The target is a gamma carbonic anhydrase family protein from the Asgard group.

Target sequence: MPLIELKGKKPKIHETAYVSELATLIGDVEIGANSSIWPGCIIRGDFARVEIGEFSHIQDSVLIHAHMANTPTNIGNYVTIESCCAIYGCLISDYTIVGTGSILFDGVTIGETVLVAPNTLVTSGQVVGARVFIQGAPAATLRKLSMEEIEQNRDRAERYSEVFEKLGRWLPREKK

Starting minibinder sequence: DESFYEVMQEVRQARKSRNPEDIREMIAKLEKLAAKVEDEVEKELLEEKAEYLKELLPEVERENQ

In silico complex, binder last:
């Protein structure tokens, strides 16, 4: 059973969202409309709430672990979290793409339309402005995004939503 | 002394409340903070959130009439 109740809180999944049967969601987790949670994800809202907005896509083997009180994780709308990322108690604003294998620690704030390069480490409490490209361990802002890159971030989330709509996977499926 | 993360969480709560007074109070707080902070990235984000809430406020006021 991929949806686990803990302390009277059970994951709340919008009817149009897709949650893989191979994902594990625990406790106070909310998934908004037209969002997708891919195989191997572990999303834990056991100590603090995890909220994921609309049209957001959490790709394979992502860990979201709000394990400390008063450190909720909030992921906005049209956000893509690429495979194998680890996300702890942080705010990720709309249209941001978090590249494969990145780690975002507690208290991090990521502005809108940010491109986080693969294998980036964003350290506790770091504040990242909008419309920038960041990379490294620890993360640093390399440059502002071009208008083409900004458009690409938006198109990516929209394209994923279209694909899932066409595949008819907007609701969790009962096991056979 | 609130962290930047904590202020942004307050912004989210004010928006979700759909309460005009909460939103007006948050706008005032954001503008006050933006005037004080030295970090340009933080200042820009605070100002963007204040502007976003100002744009939202008329809709929320109409809902509460």
């Amino acid at each position: 059973m991929p949806l686990i109740e803990l302390k009277g809180k059970k994951p709340k999944i919008h009817e149009t969202a897709y949650v893989s049967e191979l994902a594990t969601l625990i406790g106070d987790v909310e998934i908004g409309a037209n969002s997708s949670i891919w195989p191997g994800c572990i999303i834990r809202g056991d100590f603090a709430r995890v909220e994921i907005g609309e049209f957001s896509h959490i790709q394979d083997s992502v860990l979201i672990h709000a394990h400390m009180a008063n450190t909720p994780t909030n992921i906005g709308n049209y956000v893509t979290i690429e495979s194998c990322c680890a996300i702890y108690g942080c705010l990720i604003s709309d249209y941001t793409i978090v590249g494969t294998g990145s780690i975002l620690f507690d208290g991090v704030t990521i502005g809108e339309t940010v491109l986080v390069a693969p294998n980036t480490l964003v350290t506790s409490g770091q504040v990242v402005g909008a419309r920038v490209f960041i990379q490294g361990a620890p993360a640093a802002t390399l440059r502002k995004l071009s208008m083409e890159e900004i458009e690409q971030n938006r198109d990516r989330a929209e394209r994923y939503s279209e694909v899932f709509e066409k595949l008819g996977r907007w609701l969790p499926r009962e096991k056979k | 002394d609130e962290s930047f993360y904590e202020v942004m969480q307050e912004v989210r709560q004010a928006r979700k409340s759909r309460n005009p007074e909460d939103i007006r109070e948050m706008i005032a707080k954001l503008e006050k903070l933006a005037a004080k902070v030295e970090d340009e990235v933080e200042k820009e984000l605070l100002e963007e959130k204040a502007e976003y809430l100002k744009e939202l406020l008329p809709e929320v006021e109409r809902e509460n009439q």

All structures and binding outcomes here are computed, not measured, and reflect how a structure prediction model rates each variant's interface.

## Design 1: V41S/E48A

Both changes are in the binder's helix 3, where V41 grazes target V127, V128 and G129, and E48 forms a salt bridge with target R131.

The design ranks worse and is dropped. The model cannot place it reliably, so its contacts are unknown. A polar serine may suit the valine-rich patch poorly, but its effect cannot be separated from that of E48A.

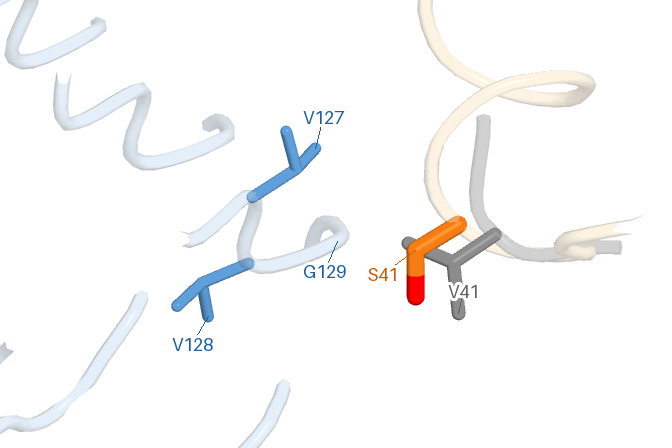
V41S near target V127, V128 and G129, with the old side chain gray, the new one orange and target residues blue. In every panel, a dashed line is a polar contact in that particular model; some don't hold up in repeat predictions, and the text doesn't count them.

## Design 2: F4G/Q9M

In binder helix 1, F4 rests against target T109 and V127. Binder Q9 hydrogen-bonds to target N74 and touches L91.

Predicted binding is reduced, and the starting design remains the parent sequence. No trustworthy complex emerges. Glycine removes the aromatic ring and tends to destabilize helices, so F4G is a plausible cause, though Q9M may contribute.

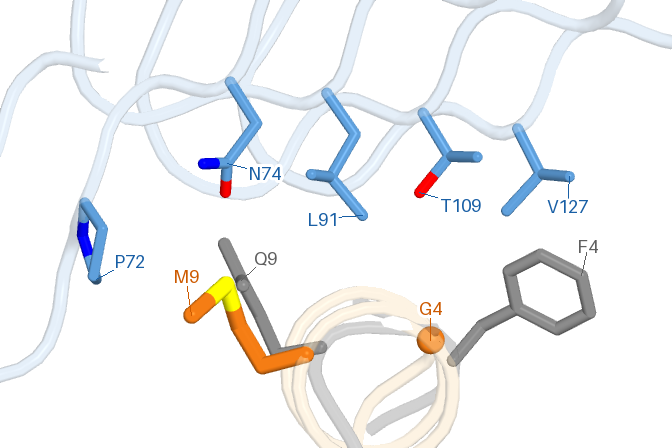
F4G/Q9M overlaid on the parent's pose, with target P72, N74, L91, T109 and V127.

## Design 3: Y5F/Q9I/E42M

Binder Y5 lies against target T71, C90, L91 and G107 and hydrogen-bonds to the backbone of P72. Binder Q9 contacts target N74 and L91, while E42, in helix 3, touches target V127.

Predicted binding is essentially unchanged, and the parent sequence stays. F5 fills the same site without the hydrogen bond, I9 meets target P72 and L91, and M42 still touches V127. Added nonpolar contact may offset the lost hydrogen bonds.

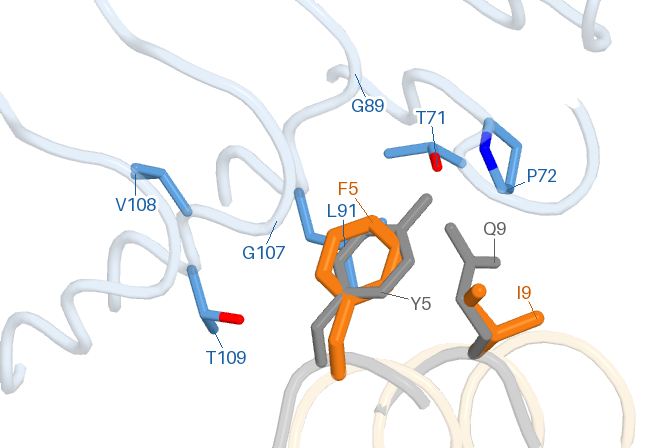
Y5F/Q9I among target T71, P72, G89, L91 and G107.

## Design 4: Q9I/R12E/Y52R

Binder Q9 and R12 both hydrogen-bond to target N74, and R12 also pairs with target E51. Y52, in binder helix 3, has no consistent partner.

This is a far better predicted binder and becomes the parent sequence. I9 sits against target P72 and L91, E12 touches N74, and R52 forms a salt bridge with E112. Binder K16 gains a salt bridge to target E30, while Y5 loses its packing against L91. The new charge pairs and isoleucine's nonpolar fit probably outweigh the lost bonds, but no single change can be credited.

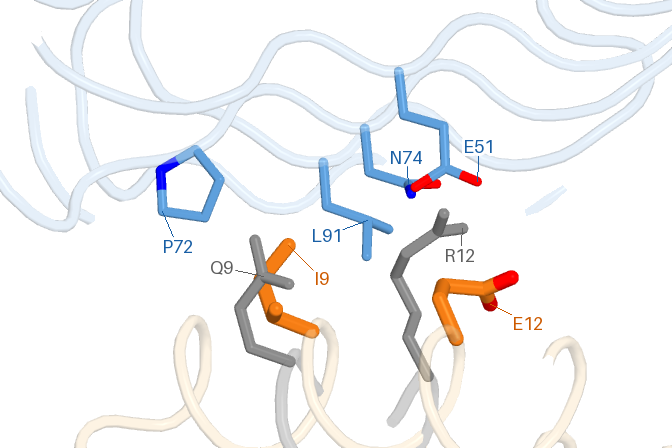
Q9I/R12E beside target E51, P72, N74 and L91.

## Design 5: A14V/A50V

These alanines, in binder helices 1 and 3, make no lasting contact with the target.

Predicted binding improves, and both changes join the parent sequence. Neither valine engages the target, but binder Y5 gains hydrogen bonds to the backbone of target G89, C90 and L91, while losing its packing against G89. The larger side chains may adjust how the binder's helices fit together and so reseat Y5.

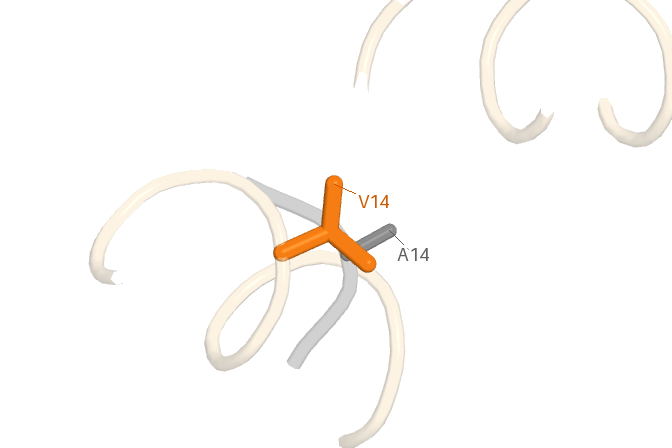
A14V, with no target residue close enough to be drawn.

## Design 6: E25A/E42Y/E48L

E25, in binder helix 2, does not engage the target, and E42 touches target V127. Binder E48 pairs with target R131 but also lies against the like-charged E112.

The predicted effect is negative, so the changes are discarded. A25 stays uninvolved, Y42 keeps the V127 contact, and L48 only brushes target E112 and A130. Binder Y5 loses its hydrogen bonds to target C90 and L91, suggesting a shifted fit, though the contacts do not reveal which change is responsible.

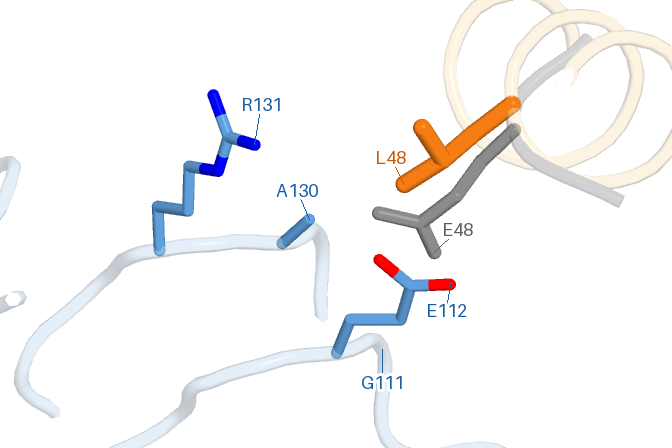
E48L beside target G111, E112, A130 and R131.

## Design 7: Y5T/K16A

Binder Y5 nestles among target T71, P72, C90, L91 and G107, hydrogen-bonding to the surrounding backbone. Further along helix 1, K16 forms salt bridges with target E30 and E51.

The design ranks far worse and is not kept. Its placement is uncertain. Threonine is probably too short to fill the tyrosine's site, and alanine cannot pair with acidic residues, so either loss could matter.

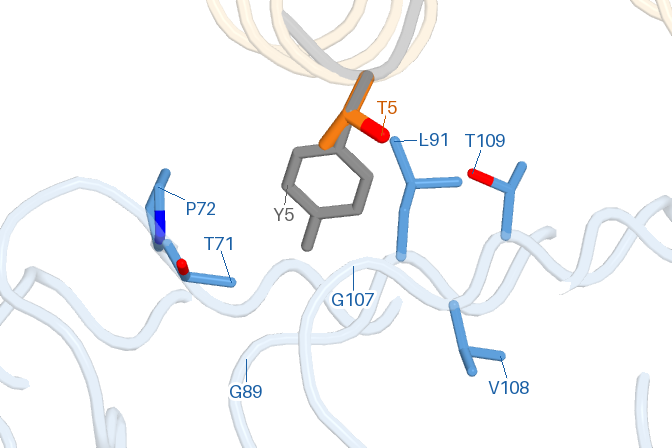
Y5T superimposed on the parent's pose, among target T71, P72, G89, L91 and G107.

## Design 8: Y5M/E44I/E48Y

Binder Y5 occupies its site around target P72 and L91. In helix 3, E44 and E48 both pair with target R131.

The result is a much poorer predicted binder, leaving the parent sequence in place. The model finds no convincing arrangement. Methionine lacks tyrosine's flat ring and hydroxyl, a likely handicap, although R131 also loses its acidic partners.

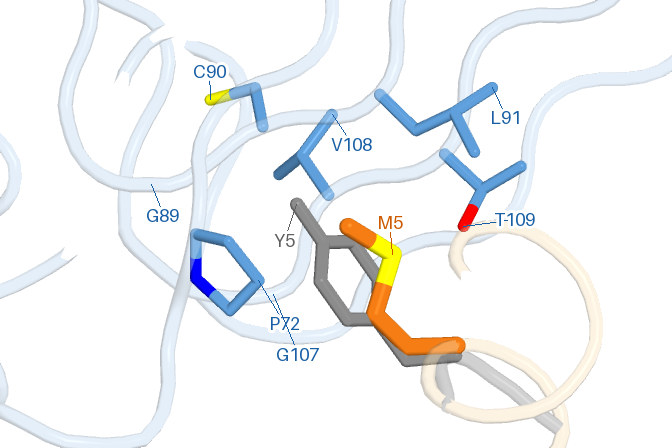
Y5M laid over the parent's pose, with target P72, G89, C90, L91 and G107.

## Design 9: R15E/E42D

R15, in binder helix 1, forms a salt bridge with target D94. Binder E42 touches target V127.

Predicted binding is far weaker, and neither change is retained. No dependable pose is available, but reversing the charge at position 15 would turn attraction to D94 into repulsion. Aspartate at 42 is also shorter than glutamate and less favorable in a helix.

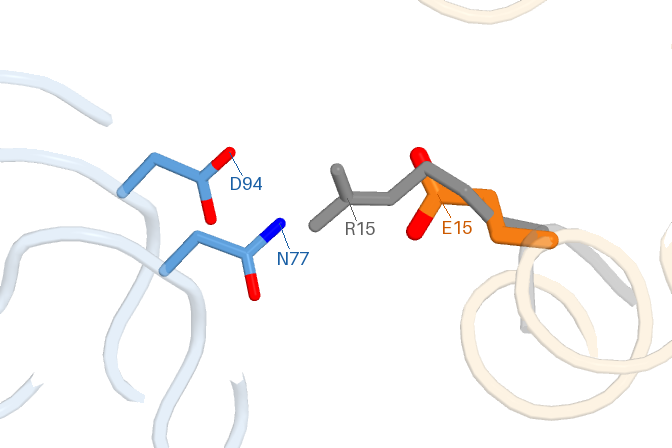
R15E overlaid on the parent's pose, near target N77 and D94.

## Design 10: E44A/R52E

Binder E44 pairs with target R131. Binder R52 pairs with target E112, though it also sits near the positive R131 and R154.

This design ranks below the parent sequence and is set aside. A44 loses touch with the target, and E52 puts a negative charge beside E112. Binder Y5 also loses its hydrogen bonds to target G89, C90 and L91. Trading salt bridges for repulsion probably contributes to the decline.

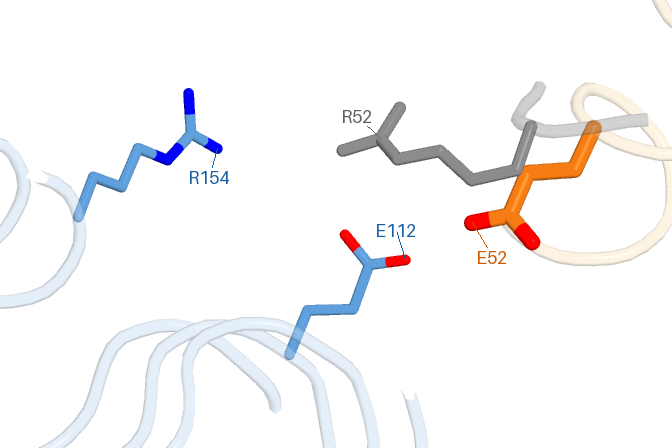
R52E near target E112 and R154.

## Design 11: M8W/E12T

In binder helix 1, M8 makes only glancing contact with target L91 and T109, and E12 rests against target N74.

Predicted binding drops sharply, so the parent sequence stands. The model cannot settle on a binding position. Tryptophan may be too bulky for the space, and threonine's branched side chain is less suited to a helix, but neither is tested alone.

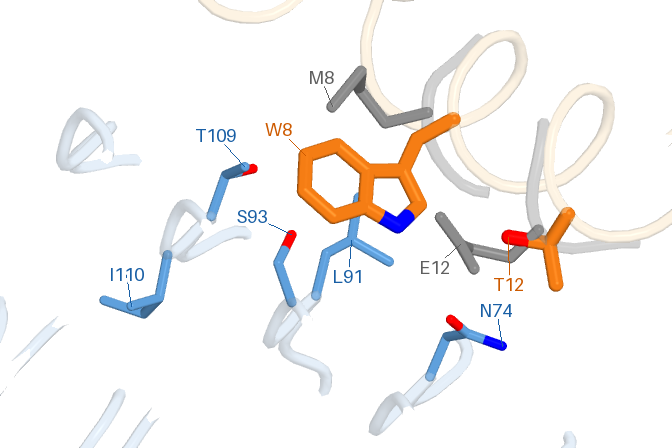
M8W/E12T with target N74, L91, S93 and T109.

## Design 12: E48H/R52Y

Binder E48 forms a salt bridge with target R131, and R52 forms one with target E112. R52Y restores the starting residue.

The predicted effect is strongly negative, and the pair is dropped. H48 merely skims target A130 and R131, Y52 finds no stable partner, and binder K49 loses a hydrogen bond to target S93. Together with designs 4 and 10, this suggests that arginine at 52 helps hold helix 3 against the target.

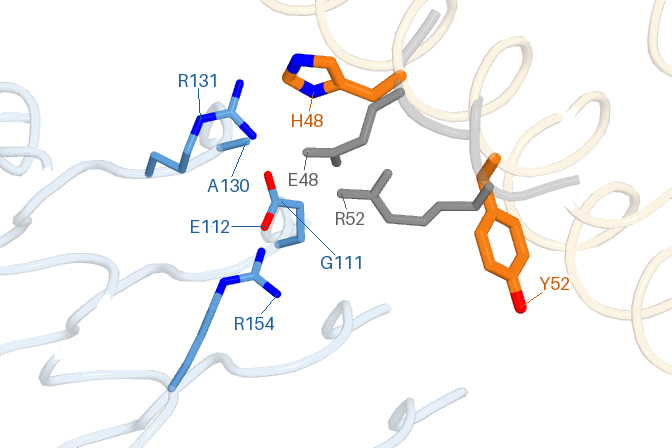
E48H/R52Y near target E112, A130, R131 and R154.

## Design 13: R15K/L45K/E48L

Binder R15 pairs with target D94, L45 lies against target G129, and E48 sits between target E112 and R131.

The design ranks far worse and goes no further. Its contacts cannot be read with confidence. Lysine at 45 may bring a charge into a close-fitting spot. At 15 it preserves the charge but lacks arginine's broad hydrogen-bonding group. The share of each change is unresolved.

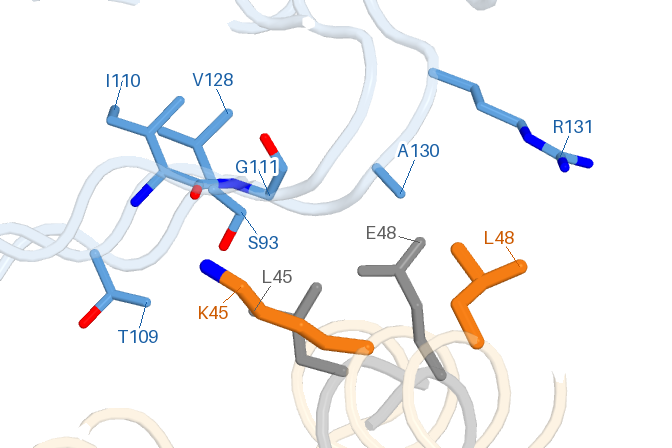
L45K/E48L beside target T109, G111, V128, A130 and R131.

## Design 14: E44D/L45E

These neighbors in binder helix 3 meet adjacent parts of the target: E44 pairs with R131, and L45 covers G129.

Predicted binding is weaker, and the parent sequence is retained. The shorter D44 no longer holds R131, while E45 keeps the G129 contact and hydrogen-bonds to the backbone of target A130. Binder Y5 and M8 settle against target T109, but Y5 loses its bonds to G89, C90 and L91. The new hydrogen bond apparently does not make up for these losses.

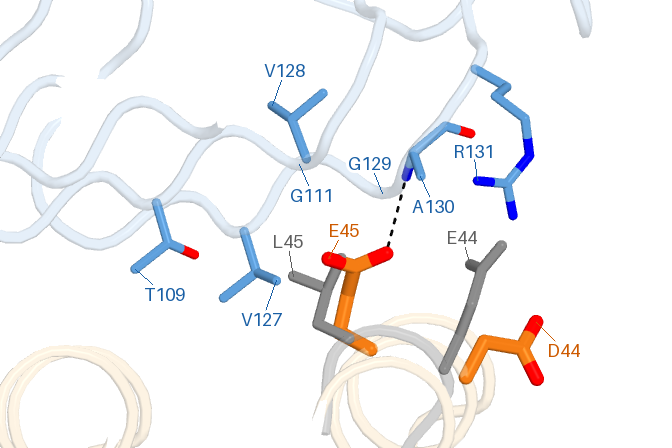
E44D/L45E with target V128, G129, A130 and R131.

## Design 15: F4S/Y5R/E48H

The binder's F4 ring covers target T109 and V127, and its Y5 ring fills the site beside P72 and L91. Binder E48 pairs with target R131.

This is a far poorer predicted binder and is not carried forward. S4 and H48 make no sustained contact. R5 touches target L91 and G107 and hydrogen-bonds to the backbone of P72, G89 and G107. Such bonds seem insufficient when both aromatic rings and the salt bridge are gone.

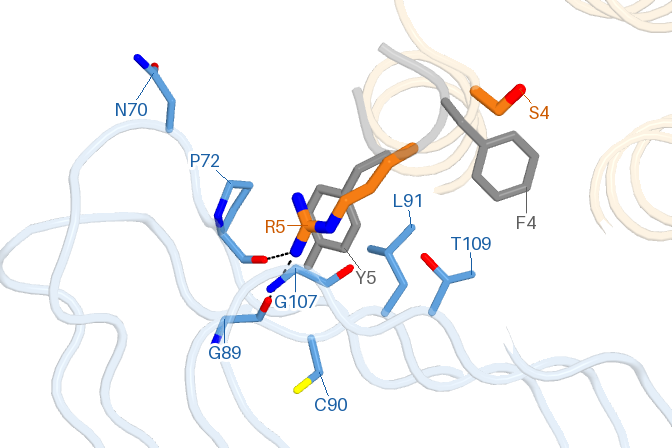
F4S/Y5R among target P72, G89, L91, G107 and T109.

## Design 16: I9L/E12Q

Binder I9 sits against target P72 and L91, and E12 touches target N74. Both substitutions are conservative.

Predicted binding is greatly reduced, so the parent sequence stays. L9 and Q12 keep the same partners, but binder Y5 loses its hydrogen bonds to target C90 and L91. Altered shape or charge may nudge helix 1, though the contacts do not explain so large a drop.

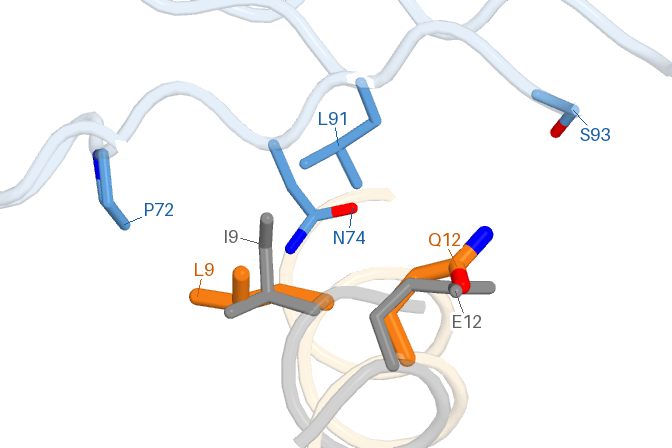
I9L/E12Q beside target P72, N74, L91 and S93.

## Design 17: D39Q/E48L

D39 lies in the binder loop before helix 3, with no regular target contact. Binder E48 pairs with target R131 while pressing against the negative E112.

Predicted binding is stronger, and this becomes the parent sequence. Q39 remains off the interface, while L48 rests against E112. Relieving the repulsion may outweigh losing the salt bridge. However, E48L also appears in designs 6 and 13, which rank worse, so its effect may depend on the accompanying changes, and D39Q could contribute here.

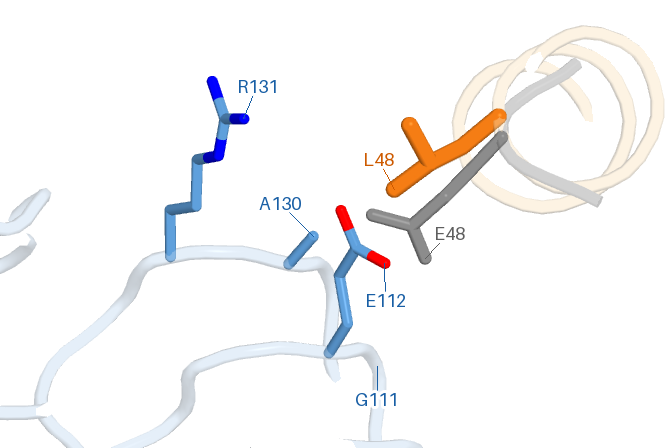
E48L next to target G111, E112, A130 and R131.

## What the predictions favor

Design 17 is the best overall. It carries Q9I/R12E/A14V/D39Q/E48L/A50V/Y52R, ranks far better than the starting design and has a confidently predicted interface.

Final sequence: DESFYEVMIEVEQVRKSRNPEDIREMIAKLEKLAAKVEQEVEKELLELKVERLKELLPEVERENQ

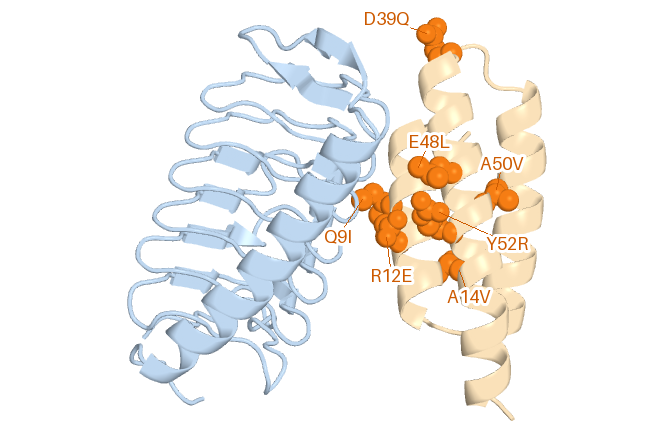
The final complex, with the target pale blue, the binder pale orange and side chains that differ from the start as orange spheres.

The predictions favor a nonpolar center on binder helix 1: phenylalanine at 4 against target T109 and V127, an aromatic ring at 5, and isoleucine at 9 against target P72 and L91. Tyrosine at 5 also bonds to the target backbone, although phenylalanine is tolerated in an early design. Further along, the best design has glutamate at 12 against target N74, arginine at 15 for D94, and lysine at 16 for E30 and E51.

On binder helix 3, they favor nonpolar V41 and L45 over target V127 and G129, K49 bonding to target S93, and arginine at 52 paired with target E112. Position 48 can give up its salt bridge for a leucine. Valines at 14 and 50 appear to help indirectly.

Because every design combines changes, the cautions for individual positions are inferences. The predictions argue against losing the rings at binder positions 4 and 5, adding bulk at 8, placing a charge at 45, or putting acidic residues opposite target D94 and E112 at 15 and 52. Even conservative changes at 9 and 12 can together sharply reduce predicted binding.